Side-chain changes in a nanobody against thioredoxin

The target is a eukaryotic thioredoxin, a small redox protein. Every structure and binding effect here is predicted, and none is measured.

Target sequence: MVKSIESYDEFKQIINNGKVVVIDFWATWCGPCKVISPIFEKLGQKEEFSSIEYYKVDVDAQEQIAQEVAVRAMPTFIAFKNGEKIGSTVGANPGGLEKFLKEVVTA

Starting nanobody: EVQLVESGGGLVQPGRSLTLSCAASGFTPSSVPRGWYRQAPGKQRELVAAIRDGMYVIADSVKGRFTISRDNAKNSIYLQMNSLRPEDTALYYCAALDFIEGVTYWGQGTQVTVSS

Backbone model:
């Protein structure tokens, strides 16, 4: 289940929780973001990815988070572990997103 | 009163480039998402690109060929279209997407025709 991050403080707590965290950066005006979002939800339910925690960030509601991670193209998916970015992928590409999850799940 | 004025369309050969411009007046916030849509004959209007505060989206069909940018001093957005193909032929519309009010403002459109 993909949960929304509702504050900057929550973001900092989540990315430092010791697990691999993947965050979907999206906006309401980004049509492709809306297309890939349910696919992200389904991929996150697969057993092989069950150790990853999944979140989303509305870049309009969370401008400080978006600026800190330097989001430019959307959608952007960023993986974090122990407060550090460990990878990212850009675009509404289901195969690319699955490949990205496979890369970050093994740390 | 919001006004969006497109320019830069025309007839070009495949493989060539065009830059579309859209000047806005009647609103001030540079943070309003702005974008380009296109509609080919017999097809639905589709998003090409949109931008807000340096964050952007580009449609997959034009990714790598088109870029969107903005100039806040001129209250304008631009669409750089490279490596044009016949399937890019469409009426291109500038839009301002006021997602808070749920209103989209449209320009009148500028025609781009890519043909030999």
């Amino acid at each position: 289940m993909v949960k929304s991050i509702e504050s900057y403080d929550e973001f900092k707590q989540i990315i430092n929780n010791g697990k691999v965290v993947v965050i979907d950066f999206w906006a309401t005006w980004c049509g492709p973001c809306k297309v890939i979002s349910p696919i992200f939800e389904k991929l996150g339910q697969k057993e092989e990815f069950s150790s990853i925690e999944y979140y989303k960030v509305d870049v309009d509601a969370q401008e400080q988070i978006a600026q800190e991670v330097a989001v430019r193209a959307m959608p952007t998916f960023i993986a974090f572990k122990n407060g550090e970015k460990i990878g990212s992928t850009v675009g509404a590409n289901p195969g690319g997103l699955e490949k990205f999850l496979k890369e970050v799940v093994t740390a | 009163e919001v006004q969006l004025v497109e320019s830069g369309g025309g007839l070009v050969q495949p493989g060539r480039s065009l830059t579309l411009s859209c000047a806005a007046s009647g609103f001030t916030p540079s943070s309003v998402p702005r974008g380009w849509y296109r509609q080919a004959p017999g097809k639905q209007r589709e998003l090409v690109a949109a931008i807000r505060d340096g964050m952007y989206v580009i449609a997959d069909s034009v990714k790598g060929r088109f870029t969107i940018s903005r100039d806040n001093a001129k209250n304008s957005i631009y669409l750089q279209m490279n490596s044009l193909r016949p399937e890019d032929t469409a009426l291109y519309y500038c839009a301002a997407l006021d997602f808070i009010e749920g209103v989209t403002y449209w320009g009148q459109g500028t025609q781009v025709t890519v043909s030999s």

The starting design sits on the target mainly through CDR2 (numbering is sequential along each chain, with no antibody scheme). Binder Pro33, Ala50, Arg52, Val57 and Phe99 gather around target Trp29. Binder Arg52 also forms salt bridges with target Asp60 and Glu63, while binder Tyr56 makes backbone-to-backbone hydrogen bonds with target Arg72 and Met74. Each mutant is built on the best design so far, called the working design.

1. Ile51Phe enlarges a CDR2 residue that grazes target Trp29. For this mutant, predicted binding strength stays about the same, and the edit is not kept. The nanobody sits differently, and Phe51 has no steady contact, so the ring seems to add no useful packing.

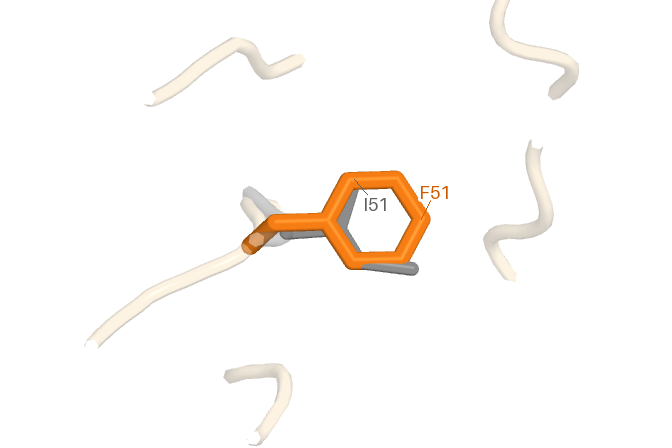
Ile51Phe, with the old binder laid onto the new pose and no target residue near enough to draw (old side chains are gray, new ones orange and target residues, where drawn, blue). In every panel, a dashed line is a polar contact in that particular model; the text follows the consensus of the predictions, so the two can differ.

2. Asp53Gly, Met55Arg, Tyr56Thr and Val57Thr rewrite CDR2. Asp53 lies near the like-charged target Glu63, Met55 touches target Val59, Tyr56 rests on target Arg72 and Ala73, and Val57 covers target Trp29, Cys30 and Pro32. If these edits go ahead, the working design is expected to be roughly matched, so it stays. All four positions lose steady contact in a different pose, so the tie says little about their original roles.

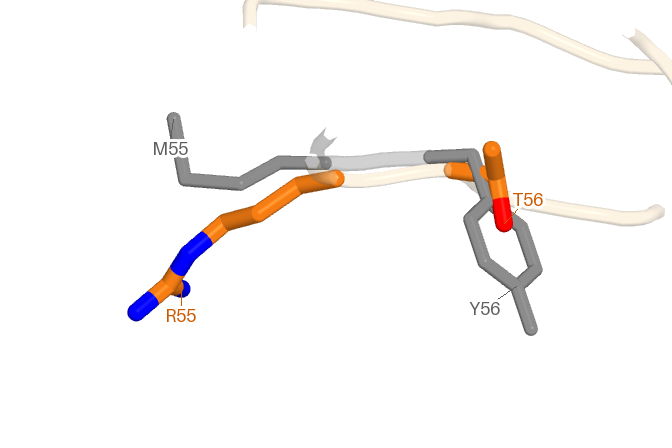
Met55Arg and Tyr56Thr, with the old binder laid onto the new pose.

3. Arg52Glu, Gly54Tyr, Tyr56Asp and Val57Leu change CDR2's salt-bridging arginine, a glycine brushing target Arg72, the backbone-paired tyrosine and the valine on target Trp29. Against the working design, they are predicted to leave a far poorer binder and are dropped. No reliable pose emerges. A carboxylate facing target Asp60 and Glu63 would plausibly be repelled, though the other edits may also matter.

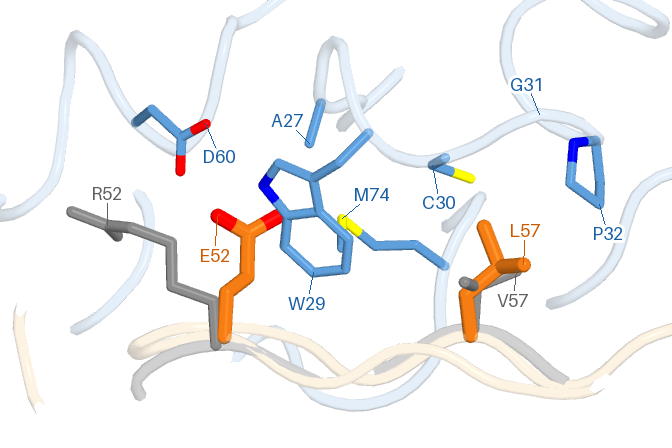
Arg52Glu and Val57Leu laid onto the earlier pose, with target Trp29, Cys30, Pro32 and Asp60.

4. Pro33Asn in CDR1, Ala50Val and Met55Gln in CDR2, and Phe99Asn in CDR3 replace three residues on target Trp29 and the methionine on target Val59. The model says the interface stays about as strong, and the working design stands. The nanobody settles differently, with none of the four in steady contact, which leaves the tie unexplained.

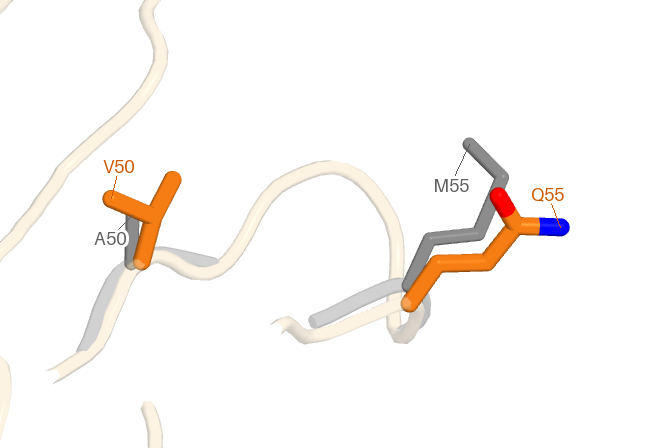
Met55Gln and Ala50Val, with the old binder laid onto the new pose.

5. Tyr56Phe removes just the hydroxyl from the CDR2 residue lying on target Arg72 and Ala73. The prediction: binding deteriorates versus the working design, so tyrosine stays. The mutant cannot be placed with confidence. The hydroxyl appears to matter, although the original hydrogen bonds use the backbone and do not explain why.

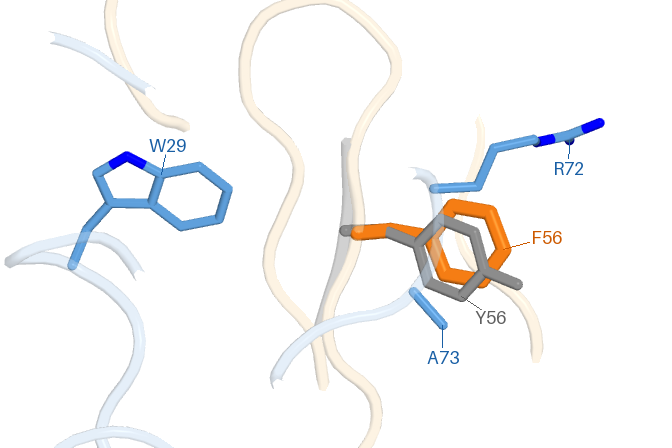
Tyr56Phe laid onto the earlier pose, with target Trp29, Arg72 and Ala73.

6. Pro33Leu, Arg52Ile and Phe99Trp change one residue in each CDR, all touching target Trp29. What they do to predicted binding is weaken it greatly, and they are discarded. There is no trustworthy pose to inspect. Isoleucine cannot make the arginine's salt bridges, and the other two edits may crowd the target's tryptophan.

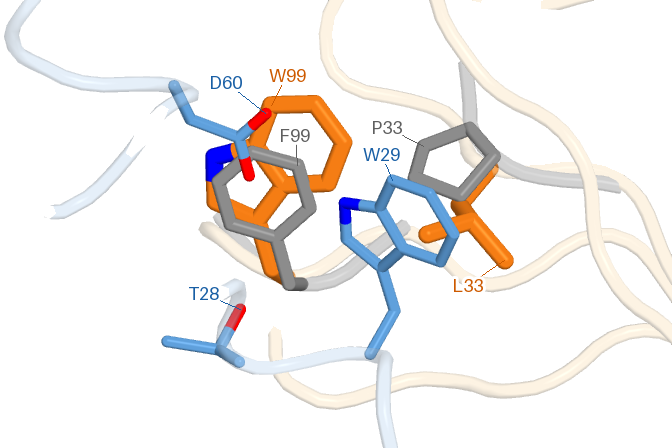
Phe99Trp and Pro33Leu laid onto the earlier pose, with target Thr28, Trp29 and Asp60.

7. Gly54His adds a side chain where CDR2 only brushes target Arg72. For this mutant, predicted binding strength grows by a large margin, and it becomes the working design. His54 merely grazes target Val71 and Arg72, which hardly explains so large a gain. Replacing a flexible glycine may steady the loop between binder Arg52 and Tyr56.

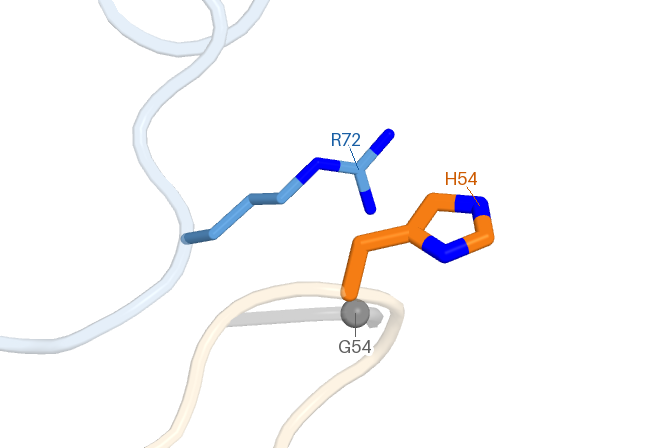
Gly54His beside target Arg72.

8. Tyr56Thr, now alone, trades the ring on target Arg72 and Ala73 for a short, branched side chain. If it goes ahead, the working design is expected to be by far the better binder, so the edit is dropped. No dependable pose is found, perhaps because threonine cannot cover the surface that the ring does.

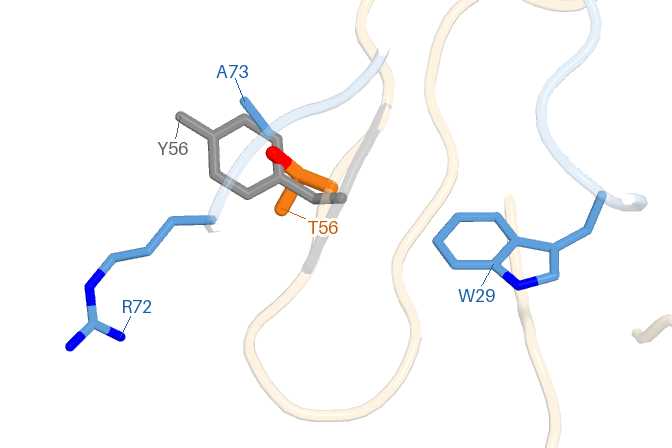
Tyr56Thr with target Trp29, Arg72 and Ala73.

9. Pro33Ala, Arg52Gly and Tyr56Phe trim two residues on target Trp29 and the tyrosine on target Arg72 and Ala73. Against the working design, they are predicted to leave a much poorer binder and are not kept. The pose is uncertain. Losing the salt bridges probably adds to the cost of losing the hydroxyl, seen in mutant 5.

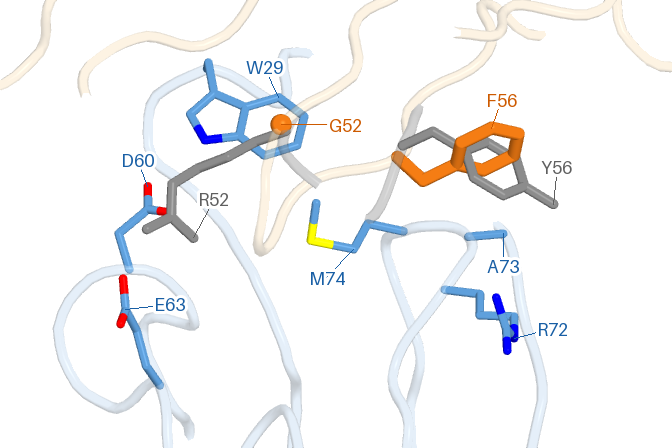
Tyr56Phe and Arg52Gly laid onto the earlier pose, with target Trp29, Asp60, Glu63 and Arg72.

10. Pro33Gln, Ile51Leu, Met55Arg and Glu101His span all three CDRs. Pro33 rests on target Trp29, Ile51 grazes it, Met55 now meets target Val59 and Val71, and Glu101 skims target Thr28. The model says the edits weaken the interface, so they are set aside. In an altered pose, His101 brushes target Gly91 and Ala92, and the other three lose steady contact. One possible cause is that a charged arginine suits the two target valines poorly.

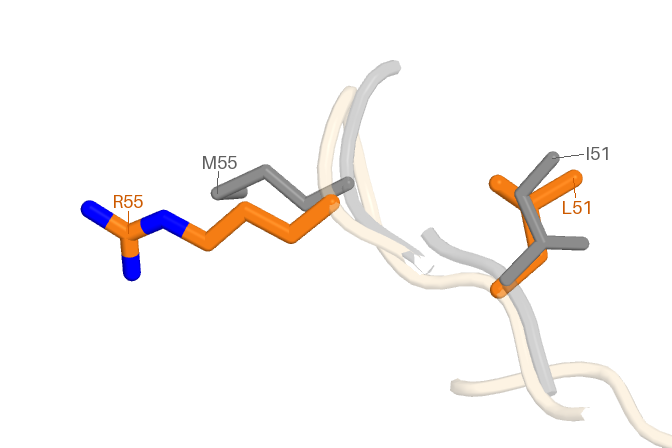
Met55Arg and Ile51Leu, with the old binder laid onto the new pose.

11. Arg52Lys, His54Tyr, Met55Phe and Glu101His change the salt-bridging arginine, the histidine near target Arg72, the methionine on the target valines and the glutamate by target Thr28. The prediction: binding holds about steady versus the working design, which stays. Lys52 keeps target Trp29 and the Asp60 bridge but loses Glu63. Tyr54 rests on target Arg72 and hydrogen-bonds to target Gln67, Phe55 reaches target Trp29, Val59, Ala66, Val71 and Met74, and His101 has no steady partner. Elsewhere, binder Leu47 meets target Pro32, binder Lys63 hydrogen-bonds to the target Val90 backbone, and binder Val57 leaves target Trp29. Gains and losses may cancel.

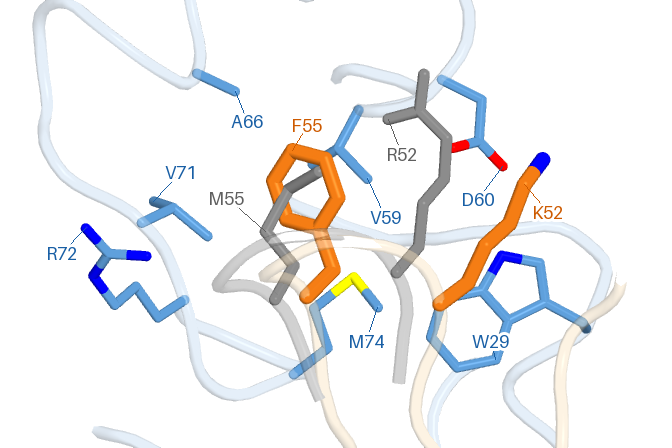
Met55Phe and Arg52Lys with target Trp29, Val59, Asp60, Ala66, Val71 and Met74.

12. Tyr56Met puts a flexible, nonpolar chain in place of the ring on target Arg72 and Ala73. What this does to modelled binding is weaken it sharply, and it is dropped. No convincing pose remains, which suggests that hydrophobic bulk alone cannot stand in for tyrosine.

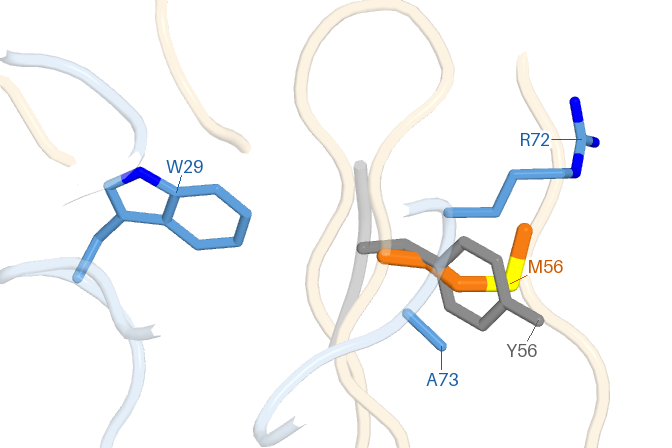
Tyr56Met with target Trp29, Arg72 and Ala73.

13. His54Gln in CDR2 comes with Leu97Val and Ile100Arg in CDR3. His54 grazes target Val71 and Arg72, Leu97 skims target Trp29, and Ile100 has no steady contact. For this mutant, predicted binding strength grows, and all three edits enter the working design. Gln54 lies against target Arg72 and hydrogen-bonds to it, while Val97 and Arg100 make no lasting contact. A neutral amide is a good partner for arginine and may explain the gain, but that edit is not tested alone.

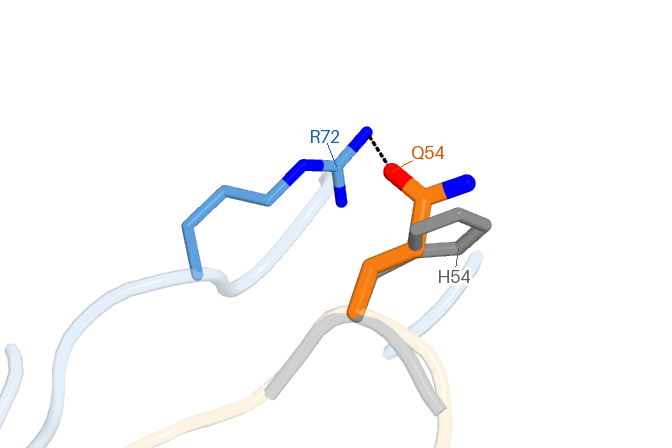
His54Gln beside target Arg72.

14. Gln54His, Val57Thr and Phe99Ile change the glutamine bonded to target Arg72, the valine on target Trp29, Cys30 and Pro32, and the phenylalanine now on target Asp60. If they go ahead, the working design is expected to be about matched, so it stays. His54 loses the hydrogen bond, Thr57 keeps the valine's contacts and adds a hydrogen bond to the target Met74 backbone, and Ile99 still meets target Asp60. One bond may offset the other.

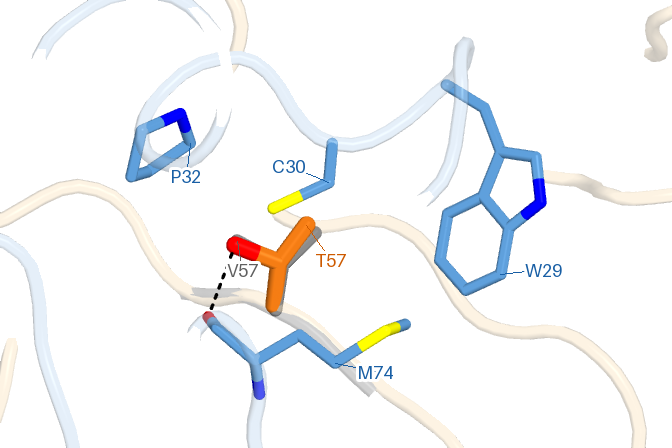
Val57Thr with target Trp29, Cys30, Pro32 and Met74.

15. Arg52Pro, Tyr56Leu and Phe99Lys replace the arginine bridging target Asp60 and Glu63, the backbone-paired tyrosine and the phenylalanine on target Asp60. Against the working design, they are predicted to leave a far poorer binder and are rejected. The pose changes, and none of the three holds a steady contact, plausibly because two CDR2 anchors go at once.

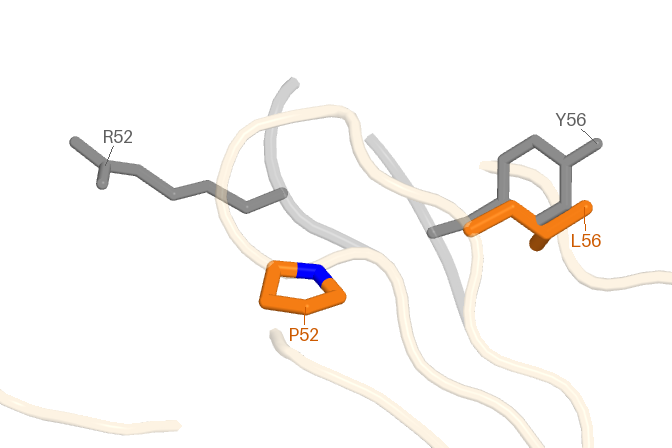
Tyr56Leu and Arg52Pro, with the old binder laid onto the new pose.

16. Tyr56Val shortens the residue that rests on target Arg72 and Ala73 and pairs with the target backbone. The model says this weakens the interface greatly, so tyrosine stays. Val56 keeps the backbone bonds and the target Ala73 contact, and binder Met55 and Val57 pick up target Met74, but the packing against target Arg72 is gone. Backbone pairing is apparently not enough without the tyrosine side chain.

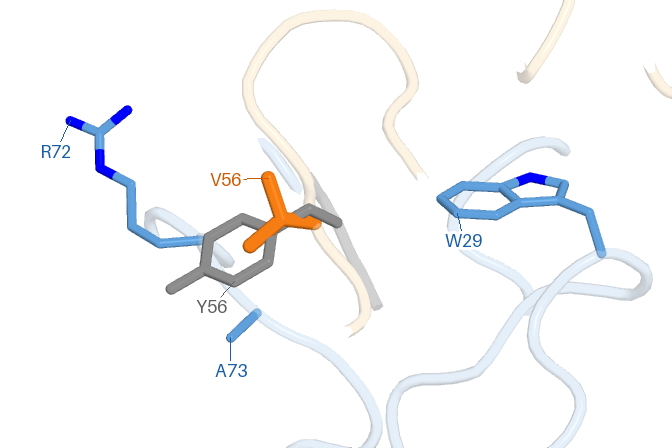
Tyr56Val with target Trp29, Arg72 and Ala73.

17. Asp53Gly and Val57Thr in CDR2 join Val97Leu and Phe99Ile in CDR3. Asp53 and Val97 have no steady contact, Val57 covers target Trp29, Cys30 and Pro32, and Phe99 touches target Asp60. The prediction: binding improves over the working design, and all four edits carry forward. Thr57 rests on target Trp29 and Cys30 and hydrogen-bonds to the target Met74 backbone. Gly53 has no steady partner, Leu97 grazes target Trp29, and Ile99 keeps target Asp60. Threonine adds a hydroxyl to a valine-like shape, and removing an acid near the target's acidic patch may help too, but neither effect is isolated.

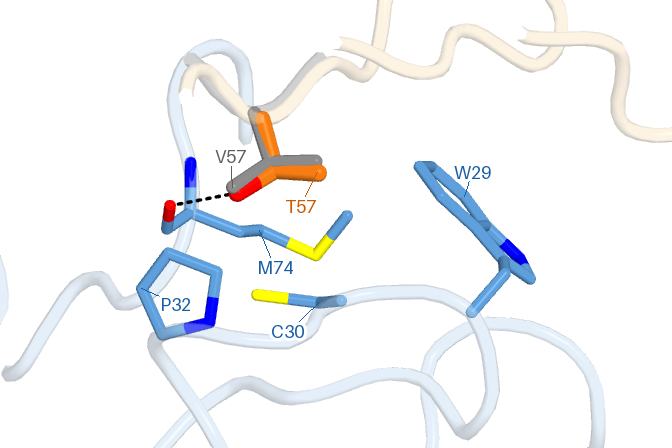
Val57Thr with target Trp29, Cys30, Pro32 and Met74.

18. Arg52Asn, Gln54Leu, Met55Trp and Tyr56Met replace CDR2's salt-bridging arginine, both residues on target Arg72, and the methionine on target Val59 and Val71. What they do to predicted binding is weaken it severely, and they are dropped. No pose can be trusted. Tyr56Met is already costly alone, and the lost salt bridges probably compound it.

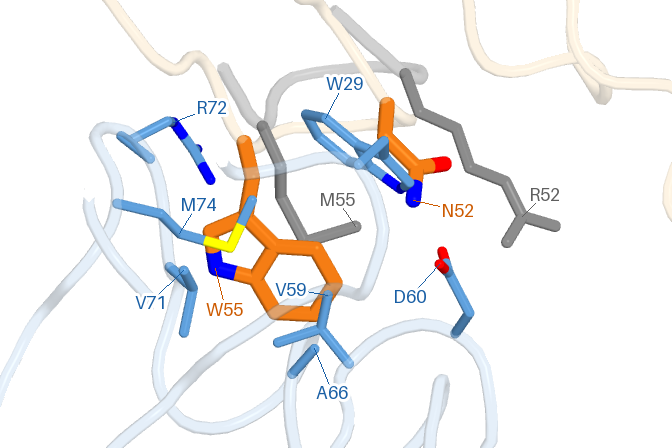
Met55Trp and Arg52Asn laid onto the earlier pose, with target Trp29, Val59, Asp60 and Val71.

The best design overall is mutant 17, predicted to bind far better than the start. It carries Asp53Gly, Gly54Gln, Val57Thr, Phe99Ile and Ile100Arg, with position 97 back to leucine.

Final nanobody: EVQLVESGGGLVQPGRSLTLSCAASGFTPSSVPRGWYRQAPGKQRELVAAIRGQMYTIADSVKGRFTISRDNAKNSIYLQMNSLRPEDTALYYCAALDIREGVTYWGQGTQVTVSS

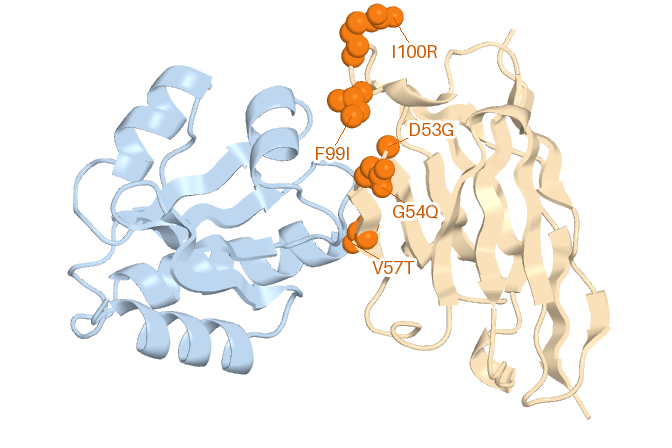
The final complex, with the target pale blue, the binder pale orange and side chains that differ from the start as orange spheres.

For this target, the predictions favor an interface carried by CDR2. Binder position 56 wants tyrosine, paired with the target backbone and lying on target Arg72 and Ala73. Position 52 wants a long, positive side chain that crosses target Trp29 toward target Asp60 and Glu63. Arginine reaches both acids, while lysine, tolerated in one combination, reaches only Asp60.

Around those anchors, binder position 54 does better with histidine than glycine, and the best design has glutamine against target Arg72. Position 55 suits a nonpolar side chain on target Val59 and Val71, either methionine or possibly phenylalanine. Threonine at 57 combines packing with a hydrogen bond to the target Met74 backbone, though its benefit appears only alongside other edits. Compact binder Pro33 and Ala50 sit against target Trp29, and binder Ile99 meets target Asp60.

The predictions argue against replacing binder Tyr56, even with phenylalanine, and against combinations that remove the positive charge at 52. Polar or charged residues at 55 also deserve caution, since every mutant carrying one shifts its pose, even when predicted binding holds.